Shaping a minibinder against thioredoxin

The starting design was an 86-residue minibinder that had no dependable predicted position on its target, the small redox protein thioredoxin.

The target sequence: MKNIPVVEDHENILTLTDKNFQHQIRNRVVLVDFWAGWCVPCRMMAPVLNEIAGELSGNACVGKVDVEKYQGLAQRFRVRNIPTMVLFRNGKEVDRFVGVKTKEFLMSRISKAS

The starting binder: GPVFTFSLPGLKKNGGPYSEEELFLTQLKMLKEFVANSKKSEEYLAKIKDLEKAAKKYNSLSKKEKKKAKKKLKEGINEIIDDYLQ

A model of the two together, with the target as the first chain:
Amino acid sequence: MKNIPVVEDHENILTLTDKNFQHQIRNRVVLVDFWAGWCVPCRMMAPVLNEIAGELSGNACVGKVDVEKYQGLAQRFRVRNIPTMVLFRNGKEVDRFVGVKTKEFLMSRISKAS
Amino acid sequence: GPVFTFSLPGLKKNGGPYSEEELFLTQLKMLKEFVANSKKSEEYLAKIKDLEKAAKKYNSLSKKEKKKAKKKLKEGINEIIDDYLQ
């Protein structure tokens, strides 16, 4: 059997679940990626988010919600399409981006929310 | 640039989204575009062609066969993406 490496999330990326979601987005800026493993454009975003996570400092970070595991979170935030990235500031949604975005675009929006 | 978006299962309203077969075929079409400029594009396209062949049989499969095929299709798509992104 062939061992195919999986692109691993950067260590700074938050794995968000129904249990930790509220605590993780409280009191900071979090760009939350709603994704699924078999979704081609969602997989395009993985390396971009890794780069962003490695460059962020201070009170900003990236989190990811696997919508196949946590459909309730996707429904709560009315995520109809994936990938959808929702920008939270201190627990409140301040922006959202549907579809594939560049690193430069996302970094600019995170900076403005910080 | 182009936006690759899909309706999430369970979030649809009346007027339902793609069937599973349509969803896999749409994904494979997008994957072809995604890998088209790769140095390994011919290799990826050959693998995608095999996955398309499997996906086109999906509607004719039994329930048990559909579970097996779905796993293989998801794994095949992920393998190409993982290799491409390396």

Structures and outcomes alike were computed by a predictive model, and nothing was measured in an assay. Every mutation was in the binder, and each mutant was compared with the working design, the best one up to that point.

We began with histidine in place of Phe6, in the N-terminal loop, and predicted binding was weaker. Neither version settled on the target, so no contact explained the difference.

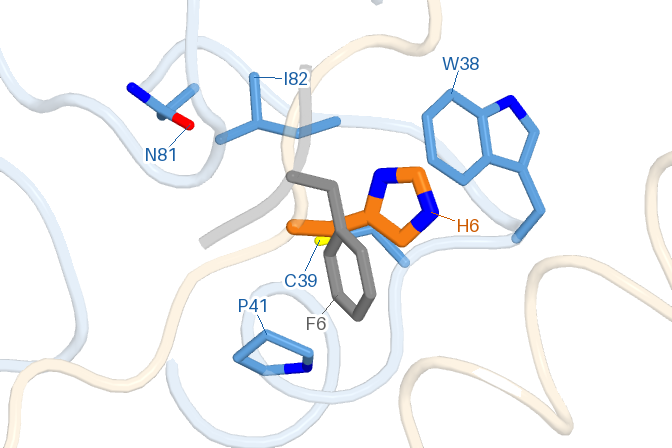
Histidine (orange) in place of Phe6 (gray), with target residues including Trp38, Pro41 and Ile82 in blue. Throughout, dashed lines are the polar contacts of just the one model drawn; the description keeps to bonds found in a majority of the models.

For asparagine in place of Gln27, in helix 1, and valine in place of Ile81, in helix 3, the model reported greatly improved binding. A well-defined complex appeared. Asn27 hydrogen-bonded to the backbone of the target's Trp38 and Val40, while Val81 rested against its Val40, Arg43 and Met44. Both side chains were shorter, perhaps allowing a closer approach, though neither was tested alone. This became the working design.

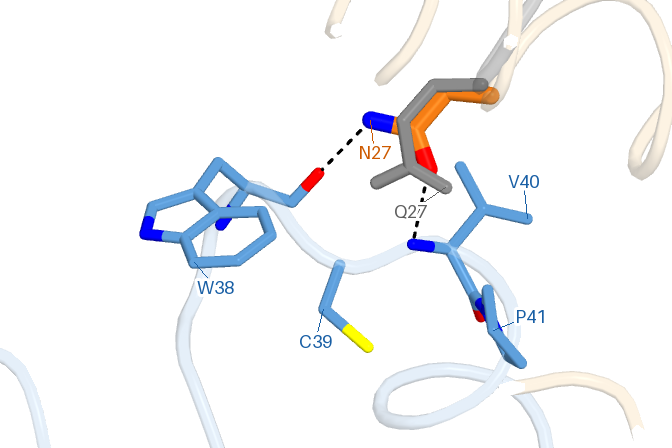
Asparagine in place of Gln27, with the target's Trp38, Cys39, Val40 and Pro41.

A mutant with valine in place of Leu11, tryptophan in place of Phe34, tyrosine in place of Val81 and serine in place of Asp83 was evaluated, and the prediction was strongly unfavorable. The complex became uncertain again. Leu11 and Asp83 had made little contact, but Phe34 had covered the target's Val40, Pro41 and Met44, beside Val81. Larger rings at those two positions may have crowded the patch.

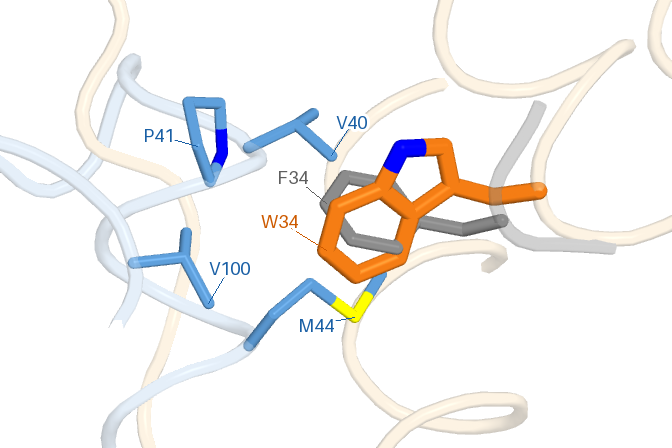
Tryptophan in place of Phe34, laid onto the earlier pose, with the target's Val40, Pro41, Met44 and Val100.

Predicted binding with arginine in place of Asp82, in helix 3, was much weaker, and the binder had no reliable placement. The aspartate had formed a salt bridge with the target's Arg43, so the mutation probably set two positive charges against each other.

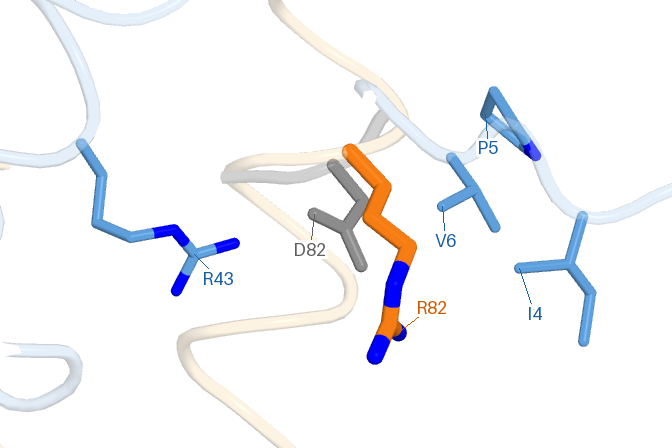
Arginine in place of Asp82, laid onto the earlier pose, with the target's Ile4 and Arg43.

With isoleucine in place of Phe4, in the loop, the model indicated badly impaired binding. The ring had lain against the target's Pro41, whereas isoleucine made a backbone hydrogen bond to the target's Val100. A branched side chain may suit this spot less well than a flat ring.

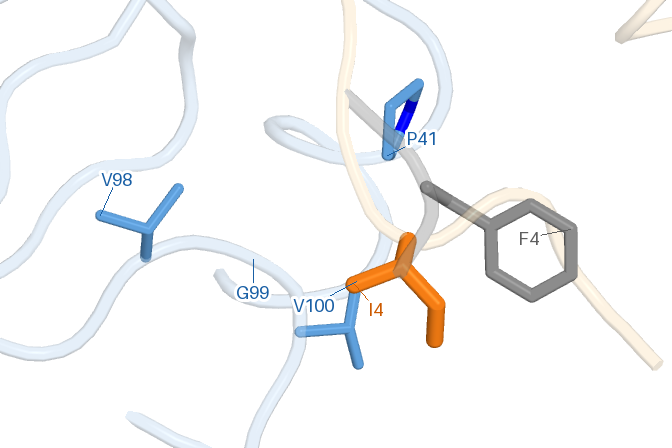
Isoleucine in place of Phe4, with the target's Pro41 and Val100.

Asparagine in place of Phe6, threonine in place of Ser7, phenylalanine in place of Asn27 and glutamine in place of Leu85 together drew a strongly unfavorable prediction. No trustworthy complex remained. Phe6 had covered the target's Trp38, Cys39 and Pro41, Leu85 its Val7, Met44 and Pro47, and Ser7 had hydrogen-bonded to its Asn81. Two hydrophobic contacts turned polar and Asn27 lost its amide, so several causes were plausible.

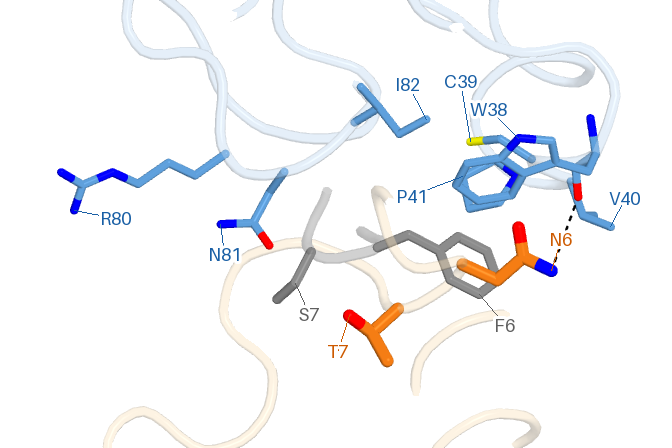
Asparagine in place of Phe6 and threonine in place of Ser7, with the target's Trp38, Pro41, Asn81 and Ile82.

With leucine in place of Ile77 and glutamate in place of Asn78, both in helix 3, binding was predicted to be far weaker, and the pose was lost. Ile77 had only grazed the target's Val40, and Asn78 had hydrogen-bonded to its Arg43. Glutamate would ordinarily suit an arginine, so the contacts did not explain this result.

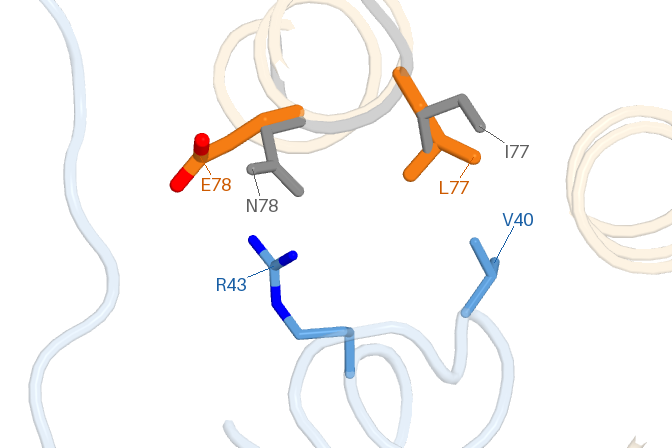
Leucine in place of Ile77 and glutamate in place of Asn78, laid onto the earlier pose, with the target's Val40 and Arg43.

For aspartate in place of Pro9, in the loop, the model showed a large improvement in binding. Proline had made no lasting contact, but aspartate formed a salt bridge with the target's Arg80. The binder's Lys13 also paired with the target's Glu68, and its Thr5 reached the target's Val98, although its Leu23 left the target's Trp38. Complementary charges probably helped secure the loop, and this became the working design.

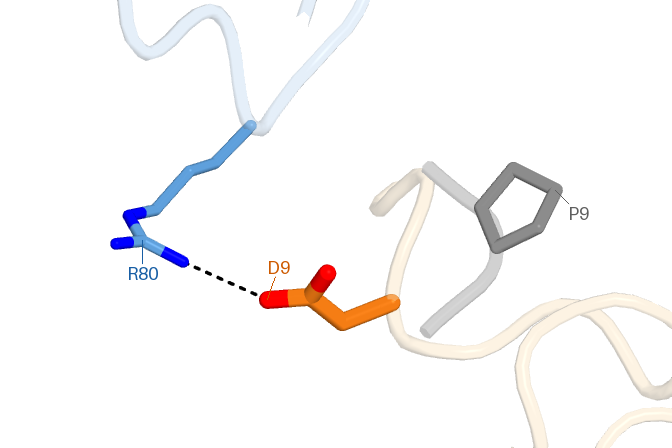
Aspartate in place of Pro9, with the target's Arg80.

Histidine in place of Phe4 was evaluated next, and the prediction was favorable. The smaller, more polar ring still lay on the target's Pro41, and the binder's Phe34 now reached the target's Val100, suggesting a snugger fit. His4 was carried forward.

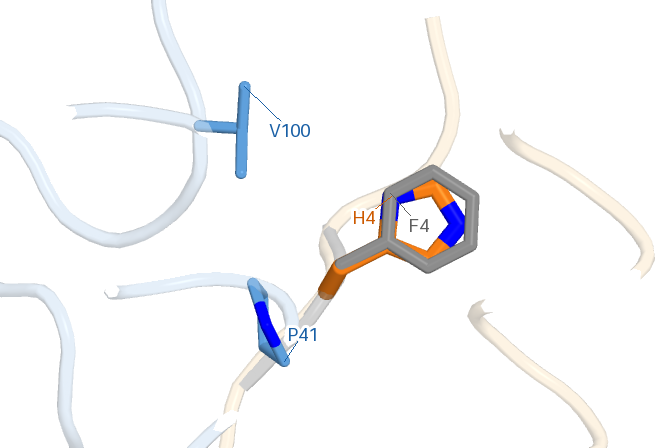
Histidine in place of Phe4, with the target's Pro41 and Val100.

Predicted binding with asparagine in place of Val3 was about the same. Valine had brushed the target's Val98 and Gly99, while asparagine made a backbone hydrogen bond to its Val100, to no evident benefit. The working design stood.

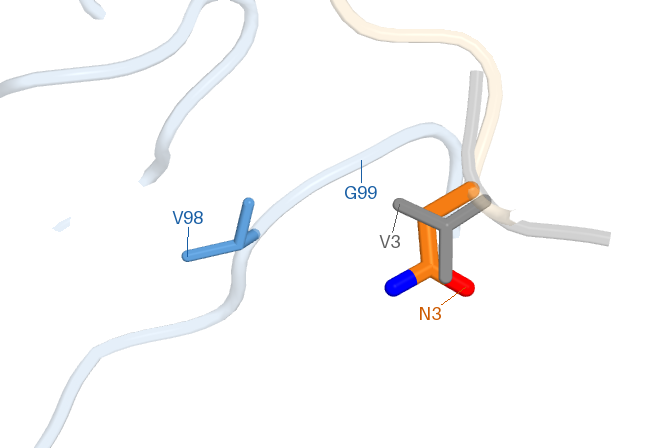
Asparagine in place of Val3, with the target's Val98 and Gly99.

With serine in place of Met30, in helix 1, the model reported impaired binding. Methionine had pressed against the target's Pro41, which the short, polar serine scarcely reached, and the binder's Thr5 and Phe34 also lost contacts. The position seemed to need hydrophobic bulk.

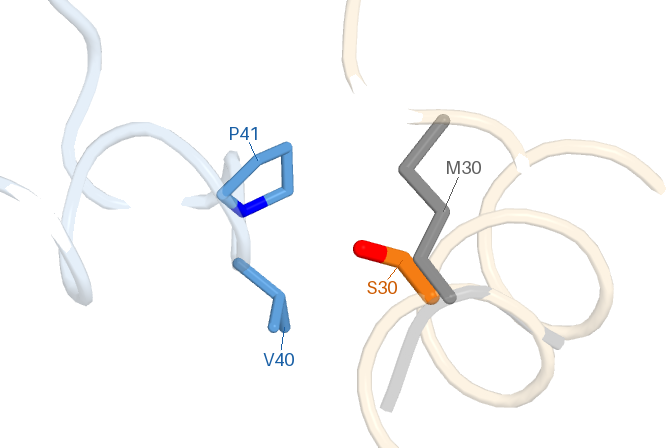
Serine in place of Met30, with the target's Val40 and Pro41.

Asparagine in place of Val3, now with isoleucine in place of Phe6, drew a neutral prediction. Asn3 stayed peripheral. Isoleucine covered the target's Trp38, Cys39 and Pro41 as phenylalanine had, and kept the backbone hydrogen bond to the target's Ile82, so an aromatic ring appeared unnecessary here. The pair was not adopted.

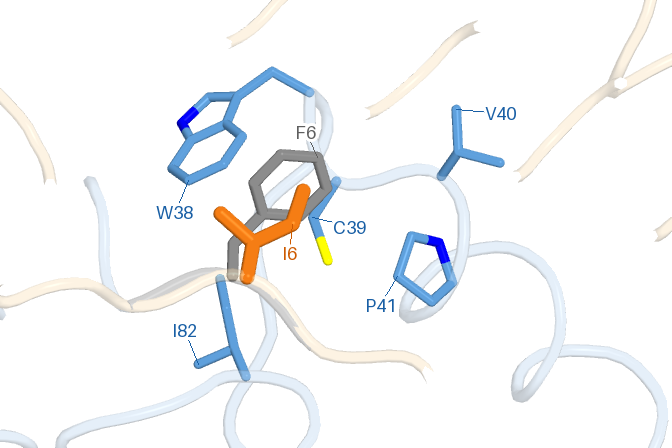
Isoleucine in place of Phe6, with the target's Trp38, Cys39, Pro41 and Ile82.

When those two mutations were joined by isoleucine in place of Tyr18 and aspartate in place of Asn78, predicted binding was stronger. Position 18, in a loop, stayed clear of the target, while Asp78 turned a hydrogen bond with the target's Arg43 into a salt bridge. The binder's His4 also shifted from the target's Pro41 to its Val100. Since the first pair had been neutral, the salt bridge was a plausible cause, though Ile18 could have contributed. All four entered the working design.

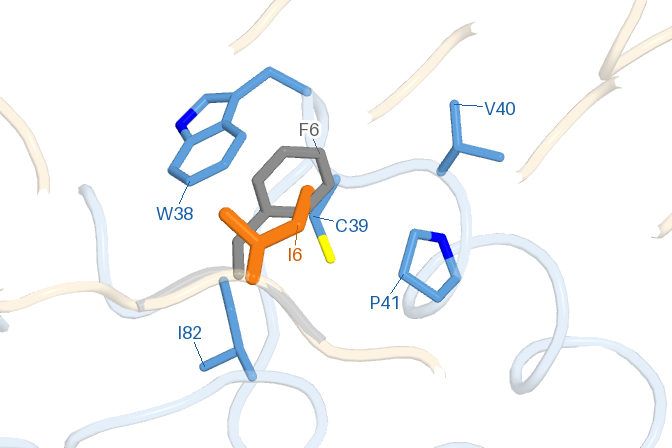
Isoleucine in place of Phe6 in this mutant, with the target's Trp38, Cys39, Pro41 and Ile82.

For leucine in place of Phe34 and glutamine in place of Val81, the model indicated severely impaired binding, with no settled complex. Both original residues had touched the target's Met44, and Phe34 also spanned its Val40, Pro41 and Val100. Losing the ring, adding a polar group, or both may have spoiled this hydrophobic cluster.

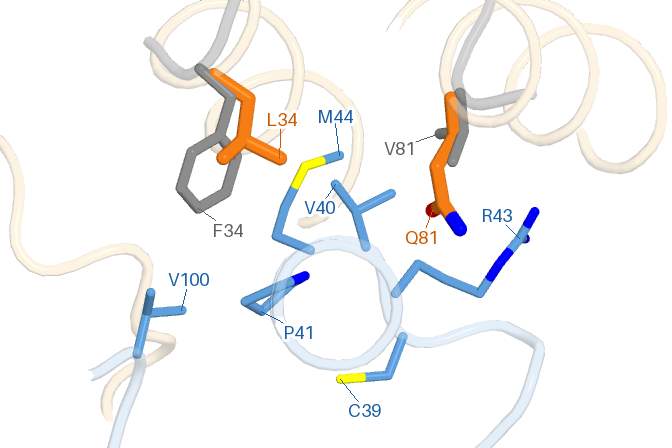
Leucine in place of Phe34 and glutamine in place of Val81, laid onto the earlier pose, with the target's Val40, Pro41, Arg43 and Met44.

Isoleucine in place of Glu79 and glycine in place of Asp82 were evaluated together, and the prediction was neutral. Contact with the target's Lys2 faded, and glycine gave up both its Ile4 and the salt bridge to its Arg43. That bridge seemed dispensable, perhaps because the binder's Asp78 was now available to the same arginine. The working design stayed unchanged.

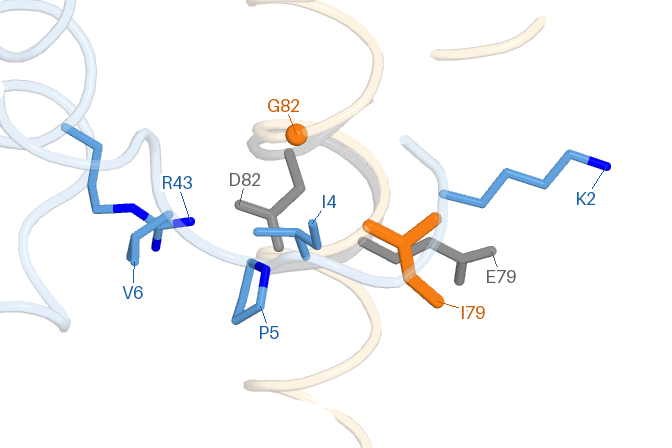
Isoleucine in place of Glu79 and glycine in place of Asp82, with the target's Lys2, Ile4 and Arg43.

Predicted binding was weaker with valine in place of Asn3, phenylalanine in place of both His4 and Ile6, and methionine in place of Leu23. Position 3 lost its faint contact, positions 6 and 23 kept their partners, and Phe4 moved from the target's Val100 back to its Pro41. The result agreed with the earlier preference for histidine, without isolating it.

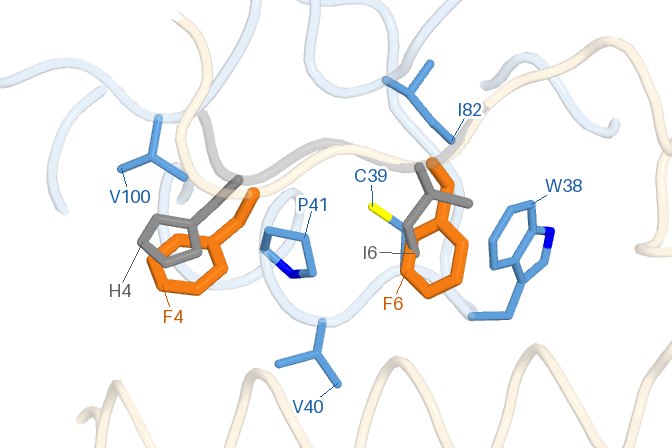
Phenylalanine in place of His4 and Ile6, with the target's Trp38, Pro41, Ile82 and Val100.

With tyrosine in place of Leu31, in helix 1, the model showed heavily impaired binding. Tyrosine kept leucine's contact with the target's Val40 and added its Met44, but the binder's Phe34 came away from that valine. The larger ring may have disturbed an already close fit.

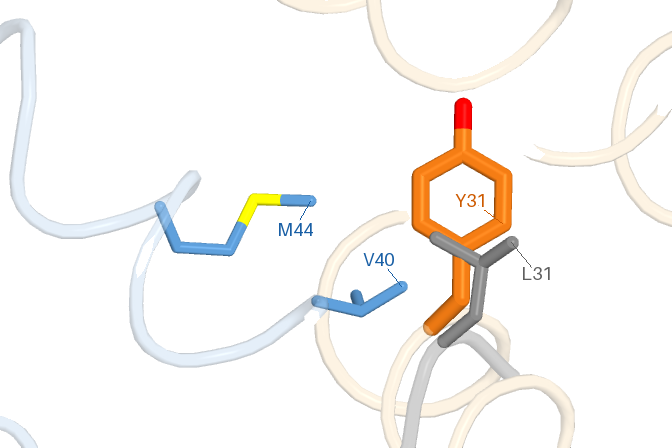
Tyrosine in place of Leu31, with the target's Val40 and Met44.

Tyrosine in place of His4 received a neutral prediction. Both rings lay against the target's Val100, suggesting that either polar aromatic could serve. Histidine was retained.

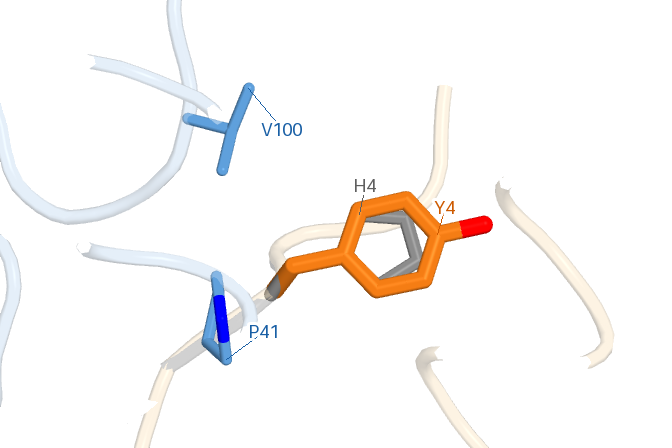
Tyrosine in place of His4, with the target's Pro41 and Val100.

With arginine in place of Ser7 and threonine in place of Asn27, predicted binding was weaker. Arginine leaned on the target's Asn81, which serine had only skimmed. Threonine still touched the target's Val40 but lost asparagine's hydrogen bonds to the target backbone, a likely cost, although the two mutations were not separated.

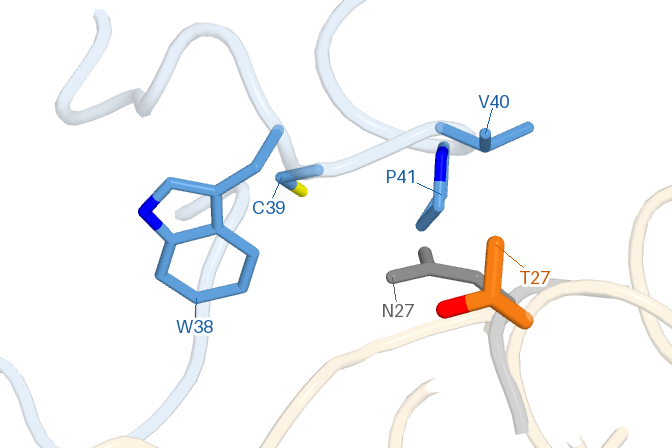
Threonine in place of Asn27, with the target's Trp38, Cys39, Val40 and Pro41.

The best design overall therefore carried Asn3, His4, Ile6, Asp9, Ile18, Asn27, Asp78 and Val81. Its modelled interface was well defined, and its predicted binding was far stronger than at the start.

The final binder: GPNHTISLDGLKKNGGPISEEELFLTNLKMLKEFVANSKKSEEYLAKIKDLEKAAKKYNSLSKKEKKKAKKKLKEGIDEIVDDYLQ

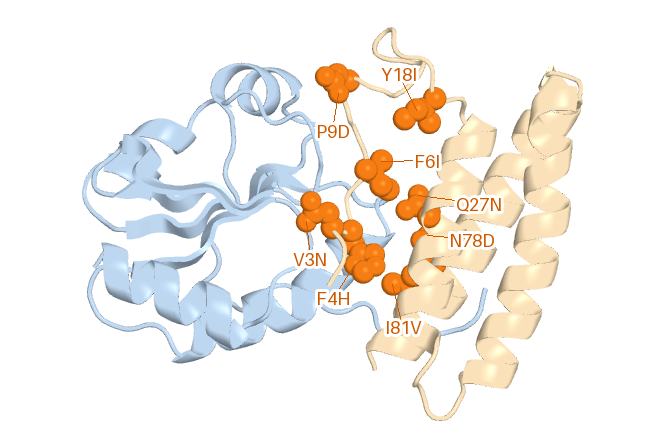
The final complex, with the target pale blue, the binder pale orange and side chains that differ from the start as orange spheres.

The predictions favored close hydrophobic cover over the target's Trp38, Val40, Pro41 and Met44. In the binder, that meant isoleucine or phenylalanine at position 6, methionine at 30, leucine at 31, phenylalanine at 34 and a compact valine at 81. The loop paired backbone to backbone with the target's Arg80 and Ile82, and did best with a polar ring at position 4. Asn27 supplied an amide for the target's backbone, while aspartates at binder positions 9 and 78 complemented the target's Arg80 and Arg43, with the clearest evidence at 9.

The predictions argued against a positive charge at binder position 82, isoleucine at 4, serine at 30 and tyrosine at 31. Replacing Asn27, Phe34 or Val81 also fared poorly, though only ever alongside other mutations. Throughout, the size, shape and charge of a side chain seemed to matter more than simply adding contacts.